# Side-chain changes at a nanobody interface with a DUF6673 protein

Target, a DUF6673 domain-containing protein (possibly one domain of it): MEININGALFNLNVFEANQAQRLVESYKYVAEEAEKAQGKSLPEQINIQCEAVKVAFDSVFGEGAGTAVCGYENDLMKCVDAYTKLCEEKDRQEQMMNEKTNRLLSMYADDQEQVIEEKVTPLLSVQE

Starting nanobody, 118 residues: QVQLVETGGGLVQPGGSLKLSCAASGSISRFMVVGWYRQAPGKQRELVATMPSSGYTRSEDSVKGRFTISRDNAKNTVYLQMNSLKPEDTAVYYCNALSFKDGREEYWGQGTQVTVSS

Predicted complex (target, then binder):
């Protein structure tokens, strides 16, 4: 699915196994770096967090992606904005998968009432 | 499997300089973050300097202005230039690299001893 973040175009599929894994590890990395920034000077907190966001984009989309969405400077408002847009698109795709799963379960439940009584677990179940 | 090998440690007098090298057995351009850590006797390993894929460099306060991390992708080598060395810089220095390509992959070298003594 093509997305636009701050004028840069990326292909994101949070339910493709490799990209999903890189997203999860990138999210953890950003959280870890934010924790390390605690107690440091404001400029150092800005630099740590901005660079963590750029690493996350580079990991998911490839070299240069972080600079494309954040710019060369460590502007925390811009980097947080870019990261927020990535998380919002992830949430949107998760919601789309939940809707597909619910529709599939509804269709299977109707067939079971006519033929057999059996529950089918969705092929994909999105948690967190 | 990538291997990291540190060289360049040794004995130096206070105020002296050393340049550490960390040679990788594979391409270092695949790493999201490279860095240097150190561990003094009886202390926990602590971060010294990092360089993410953007090329931004960060050194911890205790070494800021004295130590500089750099990299040469063509040589698959990460460096730590250490200037104005102090006795409190005495430690084993470790190279570290992080990749998310196939899950979280973290690599450590075996370390090189730096001793700063009169």
């Amino acid at each position: 699915m093509e997305i636009n973040i701050n004028g840069a175009l990326f292909n994101l599929n949070v339910f493709e196994a490799n990209q999903a894994q890189r997203l999860v590890e990138s999210y953890k990395y950003v959280a870890e770096e934010a924790e390390k920034a605690q107690g440091k000077s404001l400029p150092e907190q800005i630099n740590i967090q901005c660079e963590a966001v750029k690493v996350a984009f580079d990991s998911v989309f490839g070299e240069g992606a972080g600079t494309a969405v954040c710019g060369y400077e460590n502007d925390l408002m811009k980097c947080v904005d870019a990261y927020t847009k990535l998380c919002e698109e992830k949430d949107r795709q998760e919601q789309m998968m939940n809707e597909k799963t619910n529709r599939l379960l509804s269709m299977y439940a109707d067939d079971q009432e006519q033929v057999i009584e059996e529950k089918v677990t969705p092929l994909l179940s999105v948690q967190e | 499997q990538v291997q990291l090998v540190e060289t360049g440690g040794g004995l130096v007098q206070p105020g002296g300089s050393l340049k550490l090298s960390c040679a990788a057995s594979g391409s270092i351009s695949r790493f999201m973050v490279v860095g240097w850590y150190r561990q003094a006797p009886g202390k926990q390993r602590e971060l010294v300097a990092t360089m993410p894929s953007s090329g931004y460099t960060r050194s911890e306060d205790s070494v800021k202005g004295r130590f500089t991390i750099s990299r040469d992708n063509a040589k698959n080598t990460v460096y730590l230039q250490m200037n104005s060395l102090k006795p409190e810089d005495t430690a084993v220095y470790y190279c570290n690299a992080l990749s998310f390509k196939d899950g979280r992959e973290e690599y450590w070298g075996q370390g090189t001893q730096v001793t700063v003594s009169s």

The site was largely helical and rich in acidic residues. The nanobody's CDR1 and CDR3 loops lay over an exposed patch formed by target Tyr29, Val55 and Ser59, while CDR2 followed the helix carrying target Asn47, Glu51 and Asp58. Its framework approached target Lys40 and Glu44. Numbering is sequential along each chain, rather than by an antibody scheme.

All structures and outcomes here were computed, and no affinity was measured. Each variant was built on, and compared with, the best design so far; every change was to the nanobody.

## CDR2 and the Tyr29–Val55 patch

Pro52→Tyr + Ser53→Asn + Leu98→Ile gave a far better predicted binder. In CDR2, Tyr52 kept proline's contact with target Glu51 and added a hydrogen bond to target Glu33, while Asn53 took over serine's bond to target Asp58. In CDR3, Ile98 only grazed target Tyr29, on which leucine had rested, and Gly103 lost a backbone bond to target Gln21. Tyrosine's reach and hydroxyl offered the likeliest explanation, although that change was not isolated. All three were carried forward.

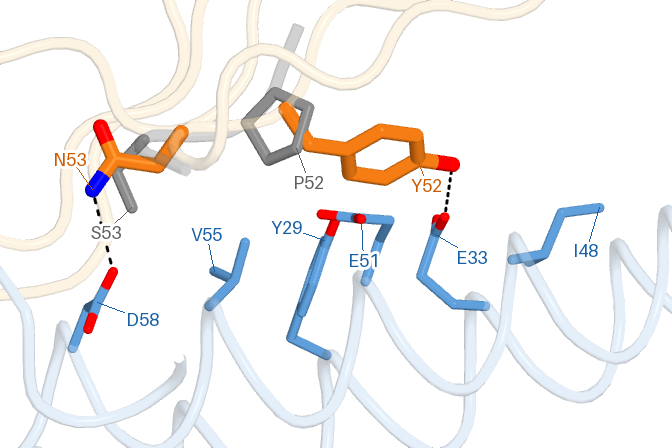
Pro52→Tyr and Ser53→Asn near target Glu33, Glu51 and Asp58, with old side chains in gray, new ones in orange and target residues in blue. Here and below, any dashes link polar atoms that lie close in one sampled model; a bond that most other predictions lack is treated as absent in the text.

With Met32→Leu + Val33→Ile + Phe100→Leu, the modelled interaction became much weaker. In CDR1, Leu32 lost methionine's contact with target Asp58, whereas Ile33 touched target Tyr29 and Val55 as valine had. In CDR3, Leu100 gave up target Val55 but gained a backbone bond to target Ser59. Reshaping three neighboring hydrophobic side chains may have spoiled their joint fit, and the variant was dropped.

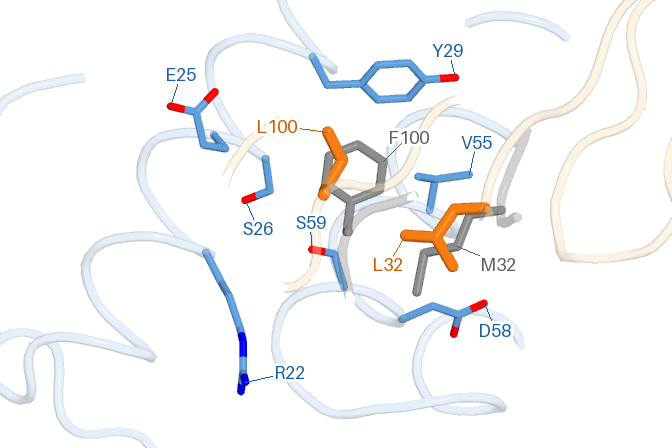
Phe100→Leu and Met32→Leu beside target Tyr29, Val55, Asp58 and Ser59.

Tyr52→Pro + Ser54→Ala + Tyr56→Thr was a much poorer predicted binder and had no reliable pose. These CDR2 changes removed the groups that had hydrogen-bonded to target Glu33, Glu51 and Asn47, respectively, along with two aromatic rings. The loop probably had too little left to grip the helix, so the earlier residues stayed.

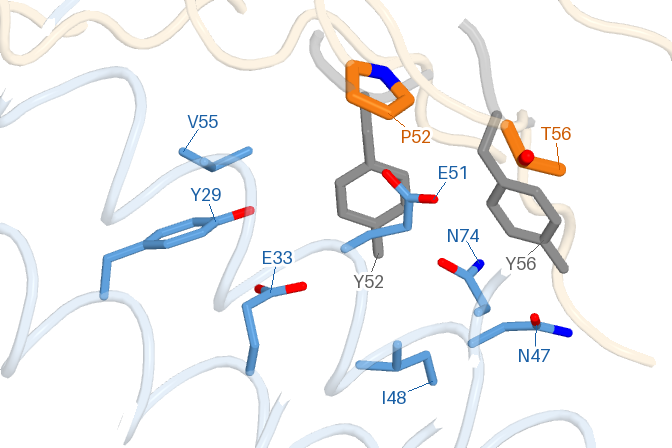
Tyr52→Pro and Tyr56→Thr laid onto the earlier design's pose, near target Glu33, Asn47 and Glu51.

## The Lys40 edge and the CDR3 contacts

Arg58→Tyr + Ile98→Leu strengthened the modelled interaction. Arg58, at the end of CDR2, had formed a salt bridge with target Glu44 but also brought its positive charge close to target Lys40. Neutral tyrosine instead hydrogen-bonded to Lys40 and packed against it, Glu44 and Ile48. Leu98 restored packing on target Tyr29. Either change could have helped, and the pair was adopted despite the loss of hydrogen bonds from nanobody Asn53 and Tyr56.

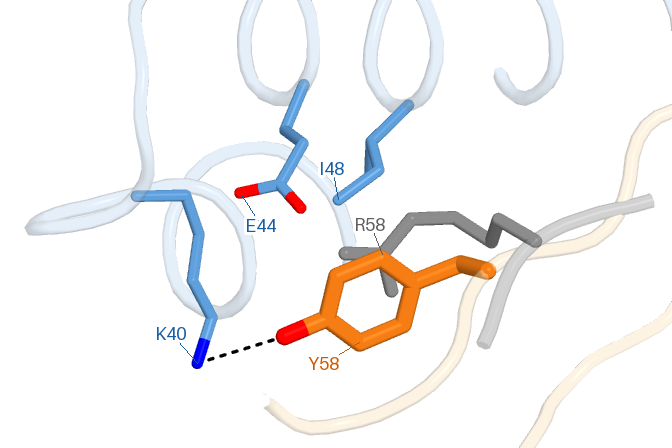
Arg58→Tyr among target Lys40, Glu44 and Ile48.

Met32→Leu + Phe100→Leu + Lys101→Thr left the modelled interaction essentially unchanged. The leucines again lost contact with target Asp58 and Val55, respectively. Thr101 in CDR3 packed against target Ser59 in place of lysine's backbone bond to target Arg22, and nanobody Tyr56 regained its bond to target Asn47. This cast suspicion on Val33→Ile in the earlier variant with both leucines, though the backgrounds differed. The best design so far stood.

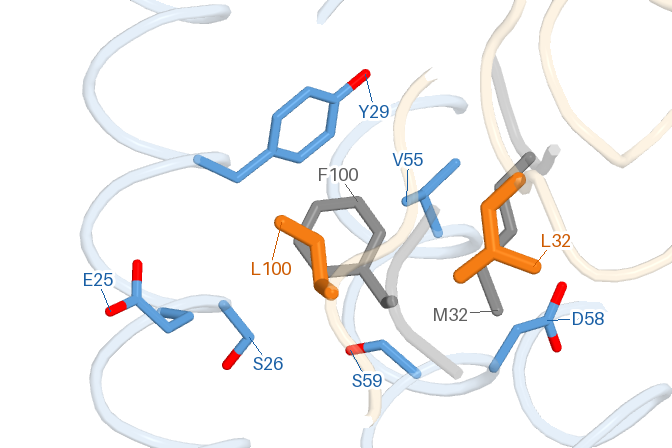
Phe100→Leu and Met32→Leu with target Tyr29, Val55, Asp58 and Ser59.

A better predicted binder came from Asn53→Ser + Phe100→Leu + Lys101→Thr. Ser53 recovered the hydrogen bond to target Asp58, which asparagine had by then only brushed. Leu100 lay on target Tyr29 and Ser59, and Thr101 added packing on Ser59 while keeping the backbone bond to target Arg22. Nanobody Tyr52 also reached target Val55. Comparison with the preceding variant pointed to restoring Ser53, retaining Met32, or both. All three changes were kept.

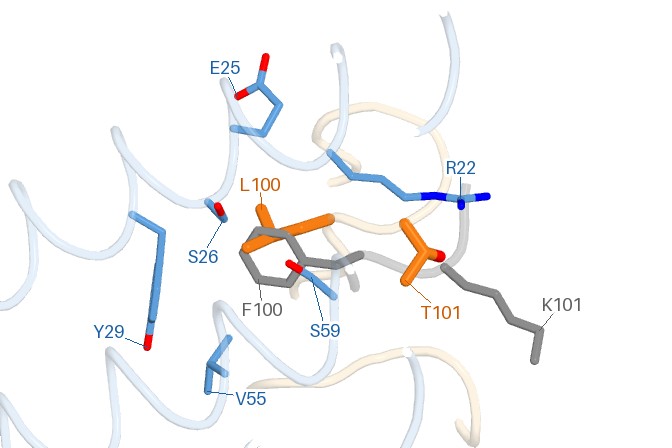
Phe100→Leu and Lys101→Thr near target Arg22, Tyr29, Val55 and Ser59.

## Around target Glu51

The modelled interaction weakened with Ser54→Ala + Asp102→Asn. Ser54 had hydrogen-bonded to target Glu51, and alanine, lacking a hydroxyl, made only glancing contacts there. CDR3 position 102 scarcely met target Gln21 with either side chain, making the lost bond the more plausible cause. Neither change was retained.

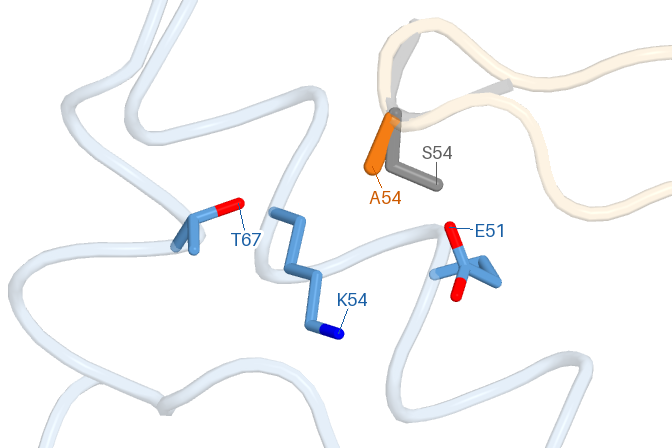
Ser54→Ala beside target Glu51, Lys54 and Thr67.

Tyr52→Val + Tyr58→Trp produced a far poorer predicted binder and was discarded. The short Val52 touched only target Val55, giving up Glu33 and Glu51. Trp58 hydrogen-bonded to target Glu44 and reached Lys36, but lost Lys40. Nanobody Ser53 and Tyr56 also lost their hydrogen bonds, suggesting that the altered side-chain sizes had unsettled CDR2 more widely.

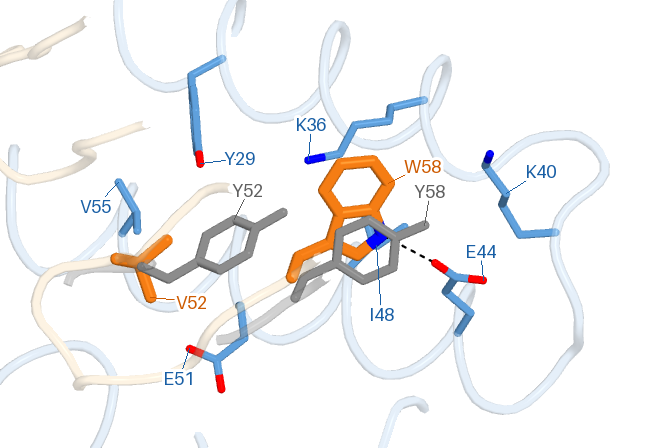
Tyr52→Val and Tyr58→Trp with target Lys36, Lys40, Glu44, Glu51 and Val55.

After Tyr52→His + Ser54→Ala, the modelled interaction was much weaker, and the nanobody could not be placed with confidence. Histidine is aromatic and can donate a hydrogen bond, but may have been too short to reach target Glu33. The drop exceeded that of the previous Ala54 variant, which implicated position 52. Both changes were set aside.

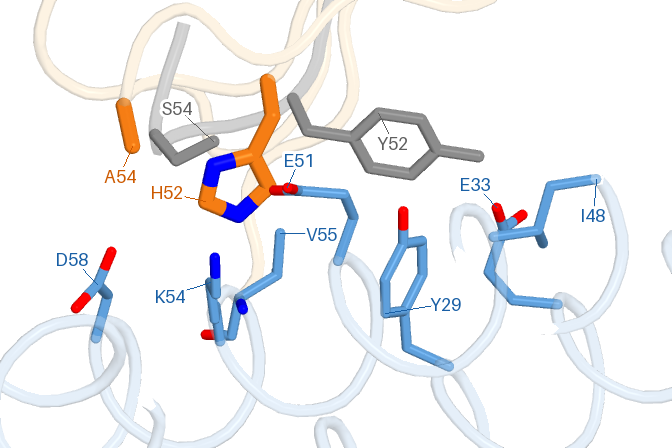
Tyr52→His and Ser54→Ala overlaid on the earlier design's pose, near target Glu33, Glu51 and Val55.

## The CDR3 tip and the Asn47 flank

Thr101→Leu + Asp102→Gln made no appreciable difference to predicted binding. Leu101 preserved the packing on target Ser59 and the bond to target Arg22, which used the backbone and so needed no particular side chain. Gln102, like aspartate, hardly touched target Gln21. The tip appeared tolerant, but the best design so far was not replaced.

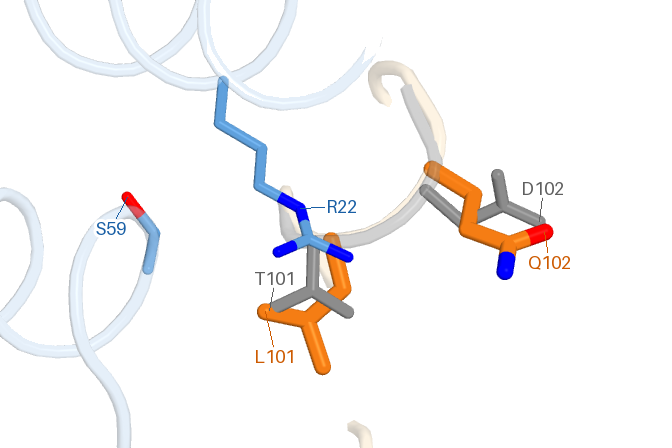
Thr101→Leu and Asp102→Gln with target Arg22 and Ser59.

Tyr56→His + Arg104→Pro sharply weakened the modelled interaction, leaving no dependable pose. Tyr56 had packed on target Asn47 and Glu51 and hydrogen-bonded to Asn47, while Arg104 in CDR3 had lain against target Glu25 and formed a salt bridge with target Glu32. Histidine shortened the first side chain, and proline removed the second's charge and constrained the backbone. Their effects could not be separated, and neither was kept.

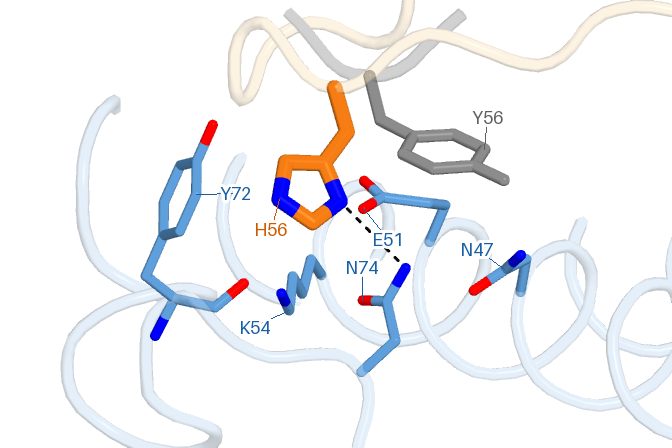
Tyr56→His near target Asn47, Glu51 and Asn74.

Tyr56→Ile + Leu98→Val + Asp102→Ser likewise gave a much poorer predicted binder with an uncertain pose. Isoleucine could not reproduce tyrosine's hydrogen bond to target Asn47, and valine may have fallen short of target Tyr29. Those changes seemed more consequential than the one at peripheral position 102. The variant was not taken further.

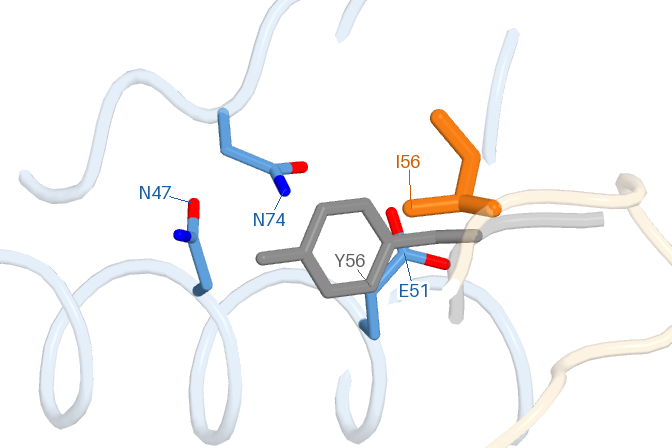
Tyr56→Ile beside target Asn47, Glu51 and Asn74.

With Tyr56→Arg + Asp102→Ser + Arg104→Asn, the modelled interaction became far weaker. Arg56 gained a salt bridge with target Glu51 and a bond to the backbone of target Tyr72, but left Asn47 and approached the like charge of target Lys54. Ser102 stayed marginal, Asn104 lost the salt bridge with target Glu32, and nanobody Tyr52 lost its bond to target Glu33. The new contacts apparently did not offset these costs, and the changes were dropped.

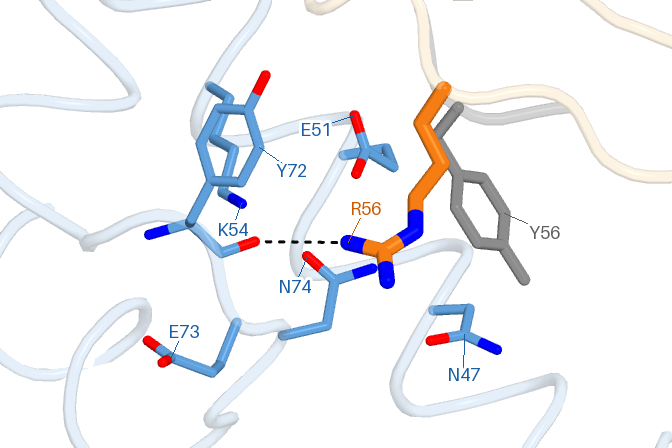
Tyr56→Arg among target Asn47, Glu51, Lys54, Tyr72 and Asn74.

## Target Asp58 and the surrounding helices

Met32→Leu + Ser53→Tyr was a far poorer predicted binder. Both positions lost target Asp58, with the larger Tyr53 hydrogen-bonding to target Glu63 instead, and nanobody Tyr52 came away from target Val55. Since Leu32 had appeared in a neutral variant, bulk at position 53 was the likelier problem. Met32 and Ser53 remained.

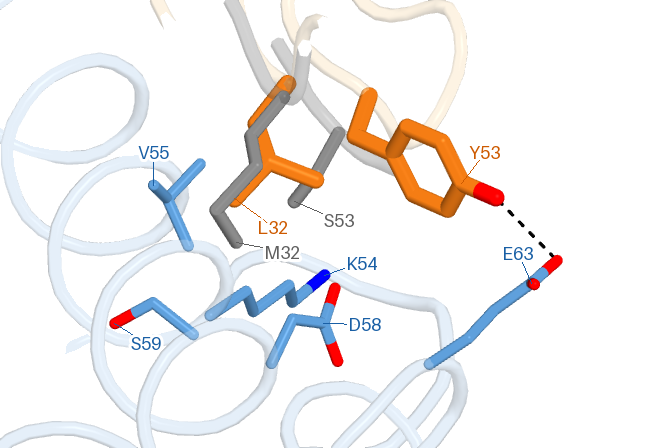
Met32→Leu and Ser53→Tyr near target Val55, Asp58, Ser59 and Glu63.

Ser54→Asp + Leu98→Ala + Arg104→Leu greatly weakened the modelled interaction and was rejected. No trustworthy pose emerged, but each change carried a plausible cost. Aspartate put a negative charge where serine had bonded to target Glu51, alanine offered little to pack on target Tyr29, and leucine could not form a salt bridge with target Glu32.

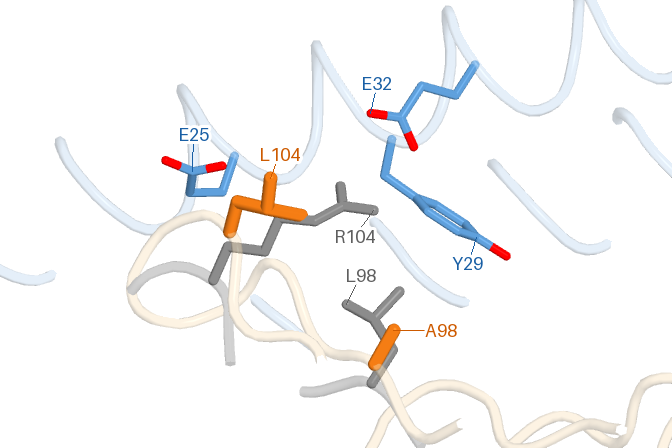
Arg104→Leu and Leu98→Ala laid onto the earlier design's pose, with target Glu25, Tyr29 and Glu32.

Ser53→Phe + Ser54→Lys also yielded a much poorer predicted binder, without a settled pose. The serines had bonded to target Asp58 and Glu51. Phenylalanine had no hydroxyl to offer, and lysine, though complementary to Glu51, risked repulsion from target Lys54. Both may simply have been too large, and the serines were retained.

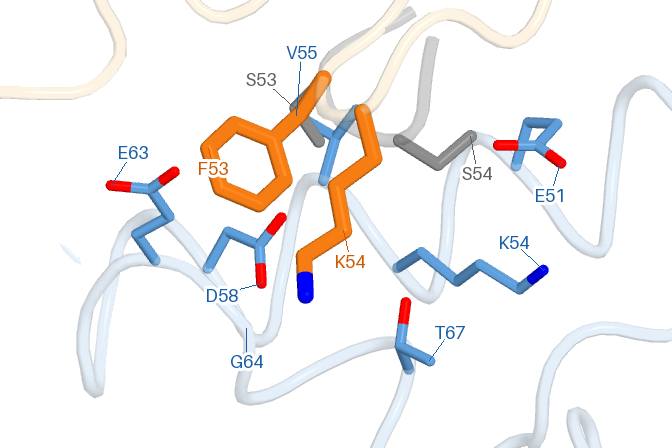
Ser53→Phe and Ser54→Lys superposed on the earlier design's pose, near target Glu51, Lys54 and Asp58.

Tyr52→His + Tyr58→Phe + Arg104→His made the modelled interaction much weaker, and its geometry could not be assigned reliably. The changes altered or removed the groups that had bonded to target Glu33, Lys40 and Glu32, respectively. Rings alone seemed not to replace the two hydroxyls and the long, charged arginine, though no single change could be blamed. None was adopted.

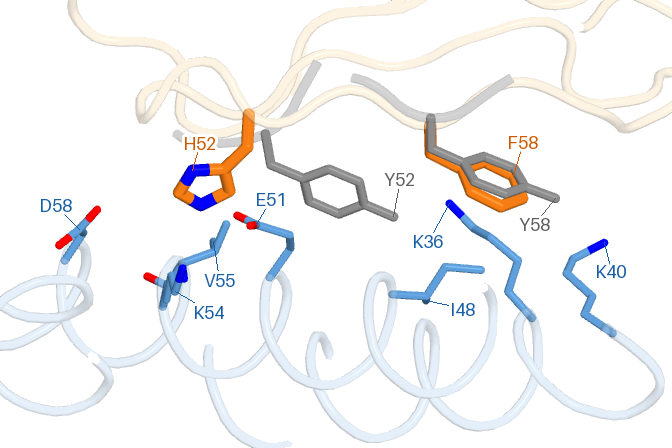
Tyr52→His and Tyr58→Phe placed on the earlier design's pose, near target Lys40, Ile48, Glu51 and Val55.

## The interface as a whole

The best design overall came from the Asn53→Ser + Phe100→Leu + Lys101→Thr variant. It differed from the start by Pro52→Tyr + Arg58→Tyr + Phe100→Leu + Lys101→Thr and was a far better predicted binder, with a confidently modelled interface.

Final nanobody: QVQLVETGGGLVQPGGSLKLSCAASGSISRFMVVGWYRQAPGKQRELVATMYSSGYTYSEDSVKGRFTISRDNAKNTVYLQMNSLKPEDTAVYYCNALSLTDGREEYWGQGTQVTVSS

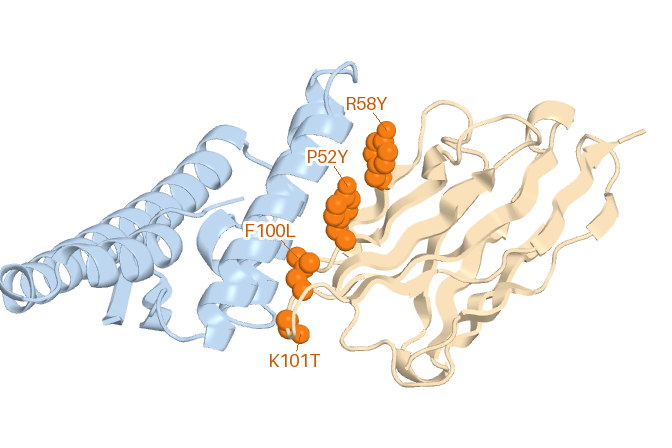
The whole final complex, with the target in pale blue, the nanobody in pale orange and side chains that differ from the start as orange spheres.

With the caution that changes were always tested in groups, the predictions favored a CDR2 rich in neutral hydroxyl groups. Tyrosines at nanobody positions 52, 56 and 58 combined packing with hydrogen bonds to target Glu33, Asn47 and Lys40, while small serines at 53 and 54 suited target Asp58 and Glu51. Over target Tyr29, Val55 and Ser59, they favored the moderately sized hydrophobic side chains of nanobody Met32, Val33, Leu98 and Leu100. Nanobody Arg104 supplied a positive charge for target Glu32, and framework Glu60 and Lys64 paired with target Lys40 and Glu44. Positions 101 and 102 appeared the most permissive.

The predictions disfavored variants that replaced the final CDR2 tyrosines, put bulk at 53, replaced Ser54, shortened Leu98 or removed Arg104. Although the site was acidic, positive charge near target Lys40 or Lys54 appeared less suitable than a neutral side chain able to hydrogen-bond.